# An antibody Fv at the surface of a putative BlaI family regulator

The starting design was an antibody Fv modelled across helices, strands and loops of a putative BlaI family transcriptional regulator from Actinomycetes. All structures and binding effects described here were computed, not measured.

Target: MASGGFGELESVVMDTVWSAAEPVSVRQVREVIAAERQIAYTTVMTTMDNLHRKGWLDRERQGKAYLYWPTLTREQYSAGQMRAALDAGGRAEDVLARFIETMTPAQSQRLREALRQRPRGIDHPDPHS

Starting design: VH: QVQLQESGPGLVKPSETLSLTCTVSGFSSKYLEIHWVRQAPGKGLEWLGVINNNGDTTYNTPFTSRLTISVDTSKNQFSLKLSSVTAADTAVYYCARELDEAGGHWGQGTLVTVSS VL: EIVLTQSPDFQSVTPKEKVTITCRASQSVGSILHWYQQKPDQSPKLLIKHASESLSGIPSRFSGSGSGTDFTLTINSLEAEDAATYYCQQTLQKPVTFGQGTKLEIK

Residues are numbered sequentially along each chain. The light chain met the target's W18–E22 stretch and its helical residues R27, Q28, E31 and V32. The heavy chain covered target P23, the D58–G63 region, W69 and T73. Each candidate was made from, and compared with, the best design so far, called the baseline.

## 1. Light-chain G30→I

With G30→I in CDR-L1, predicted binding was much weaker. Glycine had only grazed target E31, whereas isoleucine lay against E31 and V32. However, heavy-chain hydrogen bonds to target R59 and Q62 disappeared, suggesting that the added bulk shifted the Fv.

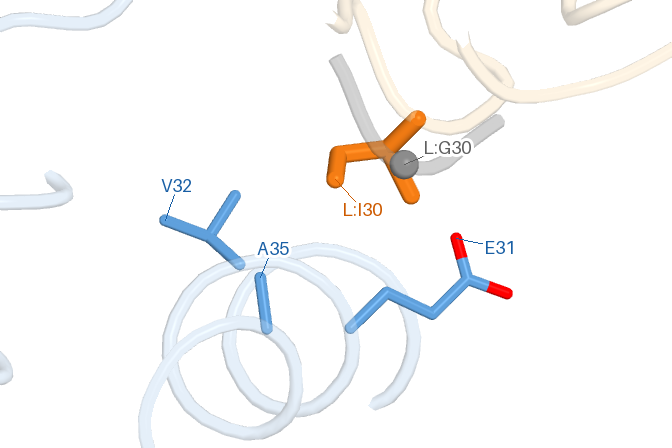
Light-chain G30→I beside target E31, V32 and A35, with the old side chain gray, the new one orange and target residues blue. These views use one predicted model apiece and draw its polar contacts as dashes; the text follows the consensus of the predictions, so the two can differ.

## 2. Light-chain G30→V

G30→V improved predicted binding and became the baseline. Valine also reached target E31 and V32, and although three light-chain hydrogen bonds were lost, the heavy-chain contacts survived. One carbon smaller than isoleucine, it probably filled the space without crowding the helix.

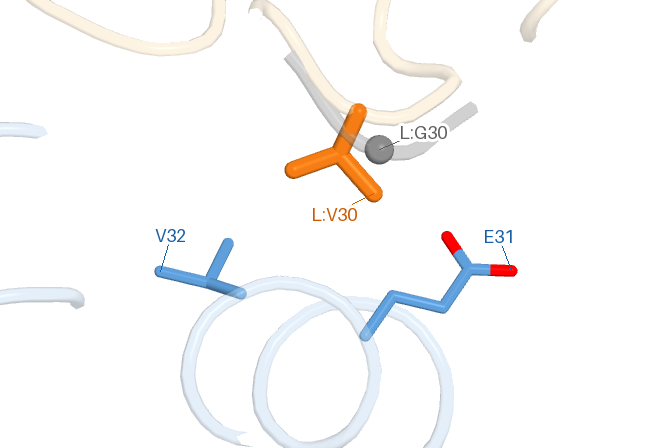
Light-chain G30→V beside target E31 and V32.

## 3. Light-chain T91→N

The CDR-L3 replacement T91→N underperformed badly in silico. Threonine had nestled against target A21 and E22, hydrogen-bonding to both. The asparagine candidate could not be placed reliably, so its contacts offered no explanation.

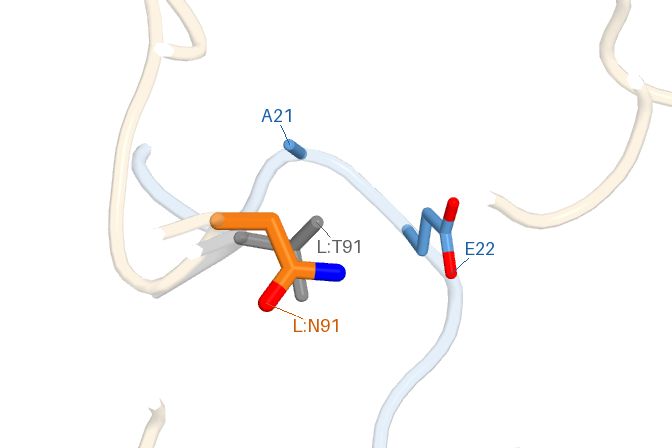
Light-chain T91→N with target A21 and E22.

## 4. Heavy-chain K30→H

K30→H in CDR-H1 left predicted binding essentially unchanged, and lysine was kept. Histidine retained contact with target W69 but gave up a salt bridge to D58 and hydrogen bonds to R59 and E60. Those polar links apparently contributed little on balance.

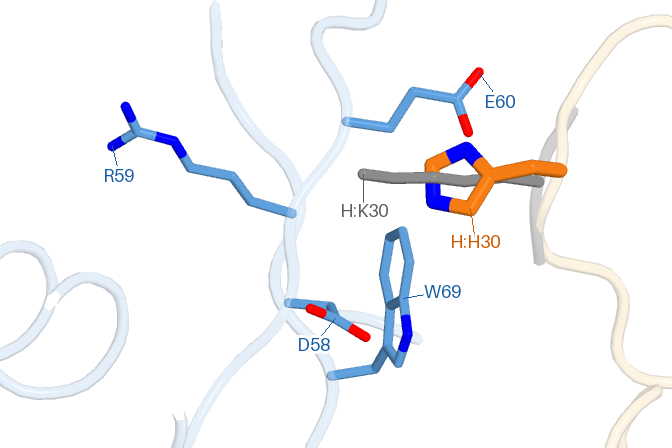
Heavy-chain K30→H with target D58, R59, E60 and W69.

## 5. Heavy-chain S29→Y + D56→G + light-chain T91→V

Predicted affinity was far lower for heavy-chain S29→Y + D56→G + light-chain T91→V. Tyrosine traded a hydrogen bond to target E60 for packing against E60 and Q62, while glycine, in CDR-H2, largely let go of T73 and Q76. Valine preserved threonine's packing but lacked the hydroxyl to bond with target E22. No single replacement could be blamed.

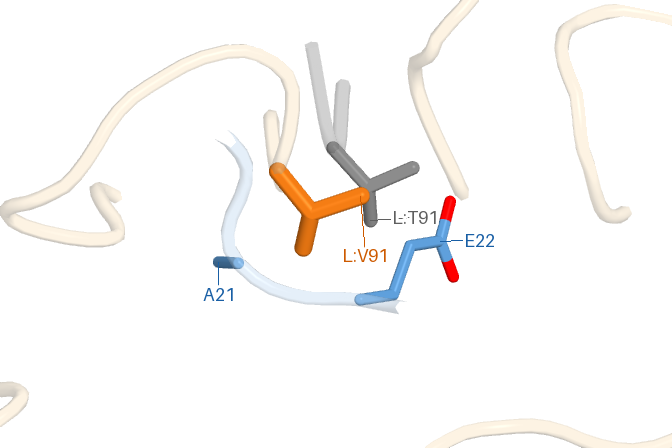
Light-chain T91→V with target A21 and E22.

## 6. Heavy-chain K30→S

The K30→S candidate was predicted to bind about as well as the baseline and was not adopted. Of lysine's partners on the target, serine kept only E60, through a hydrogen bond. Again the D58 salt bridge seemed dispensable.

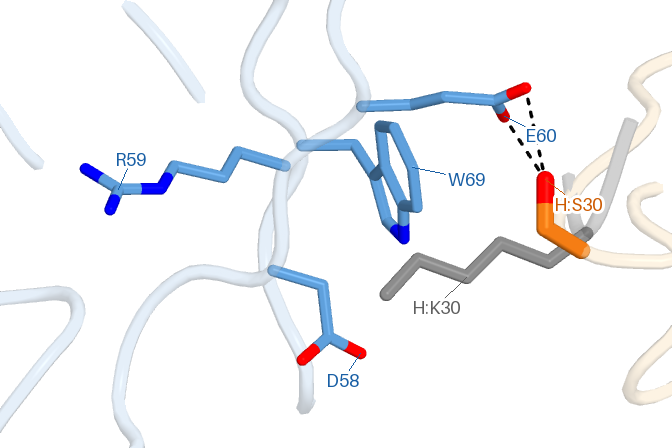
Heavy-chain K30→S near target D58, R59, E60 and W69.

## 7. Heavy-chain L99→I

Predicted affinity held level with L99→I in CDR-H3, so leucine stayed. It had only brushed target E22, and isoleucine made no lasting contact. Light-chain H34 and H50 regained hydrogen bonds to target E22 and Q28, respectively, without evident benefit.

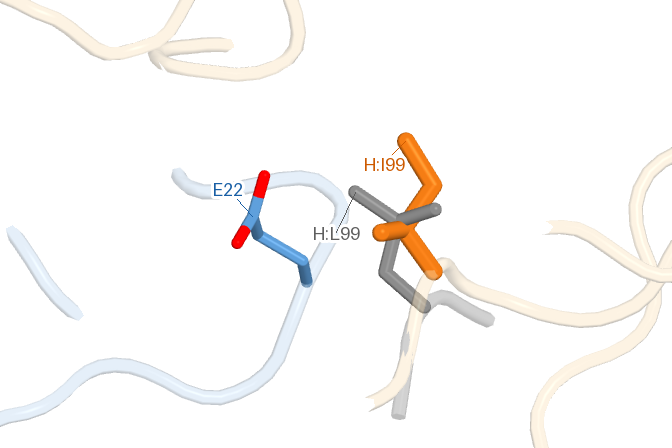
Heavy-chain L99→I near target E22.

## 8. Heavy-chain K30→W + light-chain I32→L + K94→Q

Together, heavy-chain K30→W + light-chain I32→L + K94→Q sharply reduced predicted binding. In the baseline, light-chain I32 had made only glancing contacts, whereas K94 had hydrogen-bonded to the target backbone at W18, S19 and A20. Disturbing that grip was a plausible cause, but the new pose was uncertain and no replacement was tested alone.

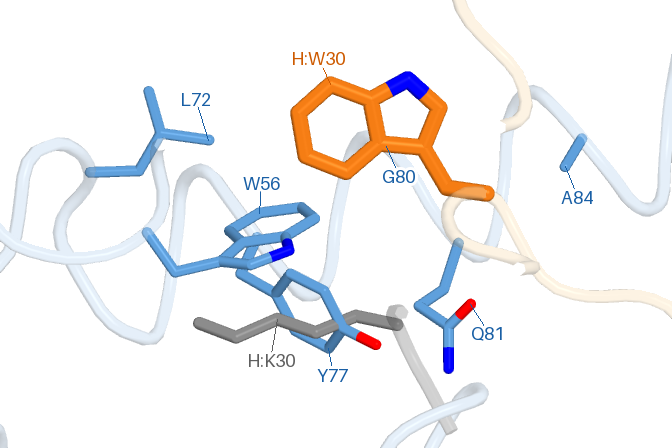
Heavy-chain K30→W, with the old binder laid onto the new pose, near target W56, L72, Y77 and Q81.

## 9. Light-chain T91→S

T91→S was predicted to bind far worse. Serine kept the packing and the backbone bond to target A21 but lost the hydrogen bond to E22, although light-chain H34 gained one. Heavy-chain H35 also left target A21, and light-chain K94 lost its bond to W18. The site seemed to favor threonine's hydroxyl and methyl together, the methyl perhaps orienting the hydroxyl.

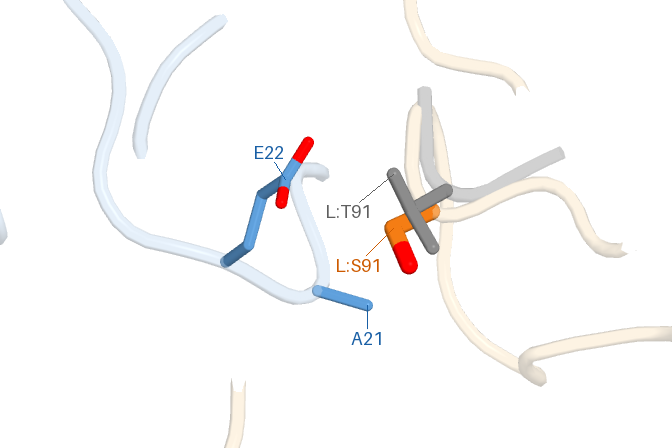
Light-chain T91→S beside target A21 and E22.

## 10. Heavy-chain E98→F

E98→F in CDR-H3 gave stronger predicted binding and was carried forward. Glutamate had rested on target P23, whereas phenylalanine lay against E22. Heavy-chain H35 gained a hydrogen bond to E22 and light-chain H50 one to Q28, while heavy-chain E101 lost one to Q62. Exchanging a negative charge for a nonpolar surface near the target's glutamate probably helped.

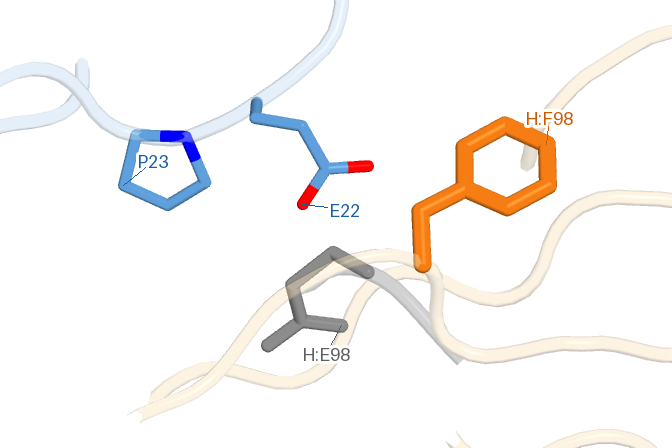
Heavy-chain E98→F beside target E22 and P23.

## 11. Heavy-chain K30→S + D56→N + light-chain Q93→V

Heavy-chain K30→S + D56→N + light-chain Q93→V roughly matched the baseline in silico, and none was kept. Serine only skimmed target E60 and W69. Asparagine reproduced aspartate's contacts with target T73 and Q76, and valine sat against S19 as glutamine had, suggesting that neither original side chain was specifically required.

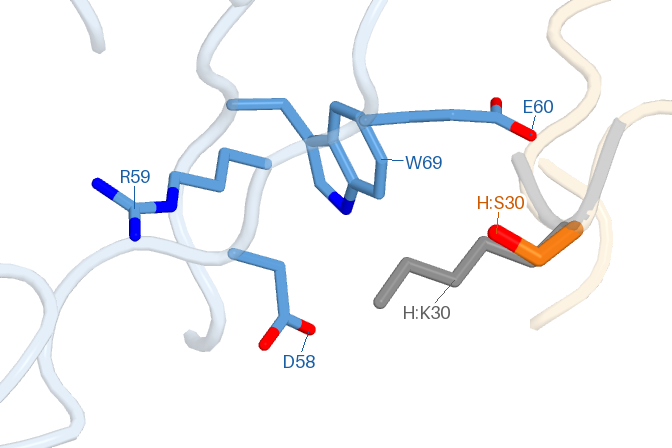
Heavy-chain K30→S with target D58, R59, E60 and W69.

## 12. Heavy-chain E33→L + A102→D + light-chain L92→F

Predicted affinity was higher with heavy-chain E33→L + A102→D + light-chain L92→F, and all three entered the baseline. In CDR-H1, glutamate had held a like charge close to target E22, and leucine packed there instead. In CDR-L3, phenylalanine settled against target V32, which the former leucine had scarcely reached. Heavy-chain position 102 made no stable contact before or after. Relieved repulsion and added packing may both have contributed, but their effects were not separated.

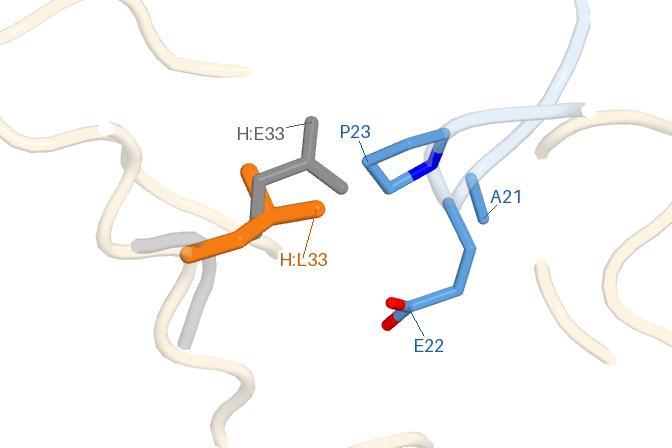
Heavy-chain E33→L beside target A21, E22 and P23.

## 13. Heavy-chain K30→R

K30→R made no appreciable difference to predicted binding, and the baseline stood. Arginine, also long and positive, preserved the salt bridge to target D58 and the hydrogen bonds to R59 and E60, losing only the packing against E60.

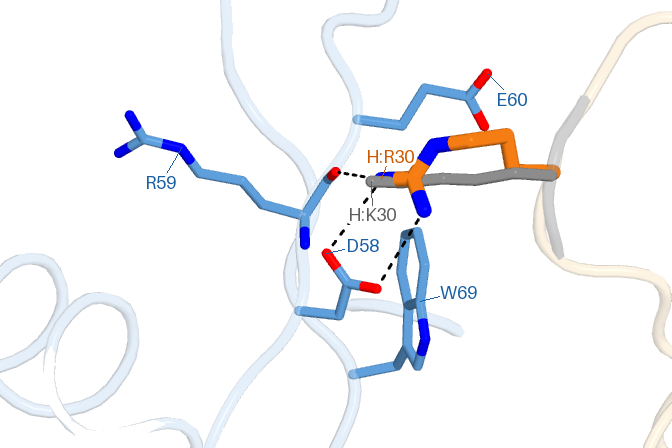
Heavy-chain K30→R near target D58, R59, E60 and W69.

## 14. Heavy-chain K30→F

With K30→F, predicted affinity was about the same, so lysine remained. The ring lay against target E60 and W69 without any of lysine's polar bonds. Such bonds compete with water, which may explain why losing them cost so little.

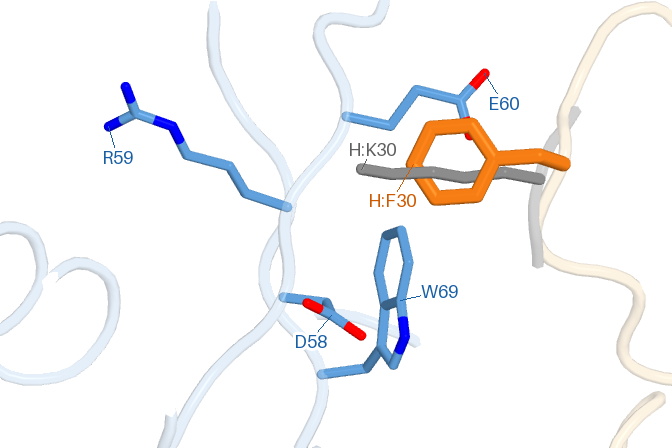
Heavy-chain K30→F with target D58, R59, E60 and W69.

## 15. Heavy-chain E101→Q

The CDR-H3 replacement E101→Q performed much like the baseline in silico and was set aside. Glutamate had leaned on target Q62 and hydrogen-bonded to the G63 backbone. Glutamine hardly met either, implying that these contacts carried little weight.

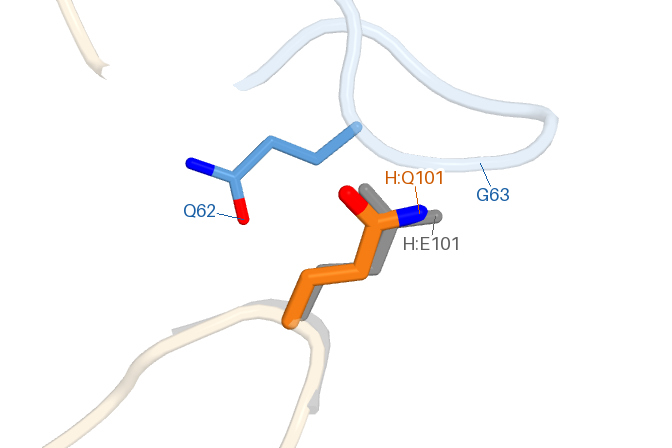
Heavy-chain E101→Q near target Q62 and G63.

## 16. Heavy-chain Y31→R

Predicted binding was effectively unchanged by Y31→R in CDR-H1, and tyrosine was retained. Both residues rested against target P23 and W69, so arginine's long chain and flat tip could apparently stand in for the ring.

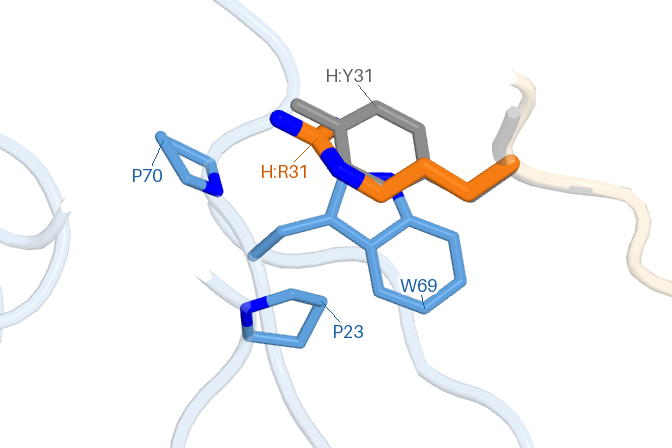
Heavy-chain Y31→R beside target P23, W69 and P70.

## 17. Heavy-chain S29→R

S29→R in CDR-H1 gave similar predicted affinity and was not carried forward. Arginine exchanged serine's hydrogen bond to target E60 for packing against E60 and Q62. This may have offset losses elsewhere, including the salt bridge between light-chain E53 and target R27.

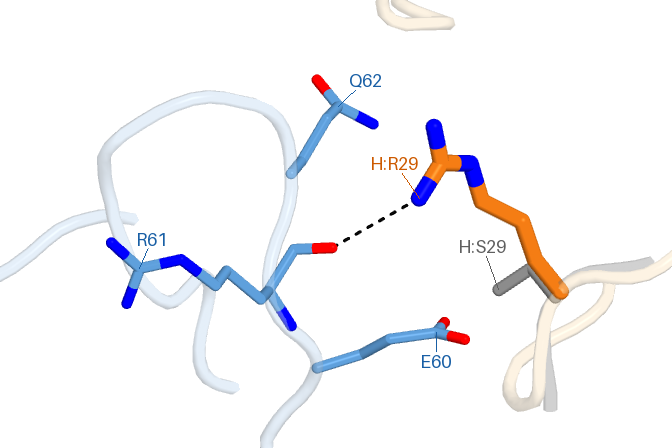
Heavy-chain S29→R near target E60, R61 and Q62.

## The final design and what the target favored

The best design was candidate 12: VH: QVQLQESGPGLVKPSETLSLTCTVSGFSSKYLLIHWVRQAPGKGLEWLGVINNNGDTTYNTPFTSRLTISVDTSKNQFSLKLSSVTAADTAVYYCARFLDEDGGHWGQGTLVTVSS VL: EIVLTQSPDFQSVTPKEKVTITCRASQSVVSILHWYQQKPDQSPKLLIKHASESLSGIPSRFSGSGSGTDFTLTINSLEAEDAATYYCQQTFQKPVTFGQGTKLEIK

It carried heavy-chain E33→L + E98→F + A102→D and light-chain G30→V + L92→F. Its predicted binding was far stronger than that of the starting design, and its interface was modelled with confidence.

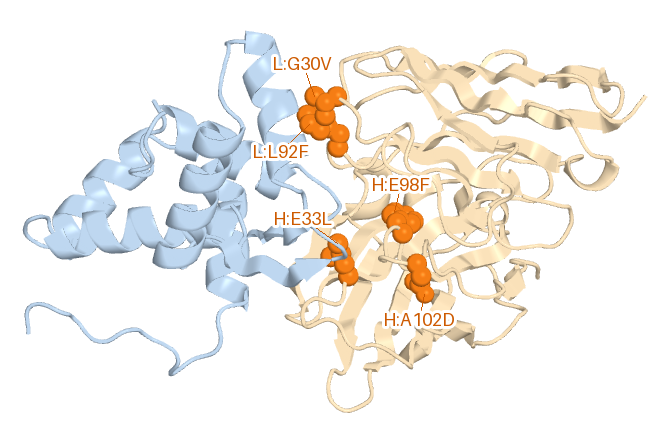
The final complex, with the target pale blue, the binder pale orange and side chains that differ from the start as orange spheres.

The predictions favored uncharged packing around target E22, supplied by heavy-chain L33 and L99, with a hydrogen bond from heavy-chain H35. Both steps that removed a nearby heavy-chain glutamate improved predicted binding, although only E98→F was tested alone, and its own contact with E22 did not persist. Against target E31 and V32, the favored design offered hydrophobic side chains: light-chain V30 and, as part of a combined replacement, F92.

Light-chain position 91 was best left as threonine, though its hydrogen bond to target E22 was absent from the final model and may not have been the whole reason. Light-chain K94 held the neighboring target backbone, but the evidence for keeping it was indirect. Heavy-chain positions 29, 30, 31 and 101 accepted every single replacement tried, without predicted gain.

For this target, the predictions thus favored a close fit around A21, E22 and V32, and argued against acidic side chains facing E22, bulk beyond valine at light-chain position 30, and even conservative changes to light-chain T91.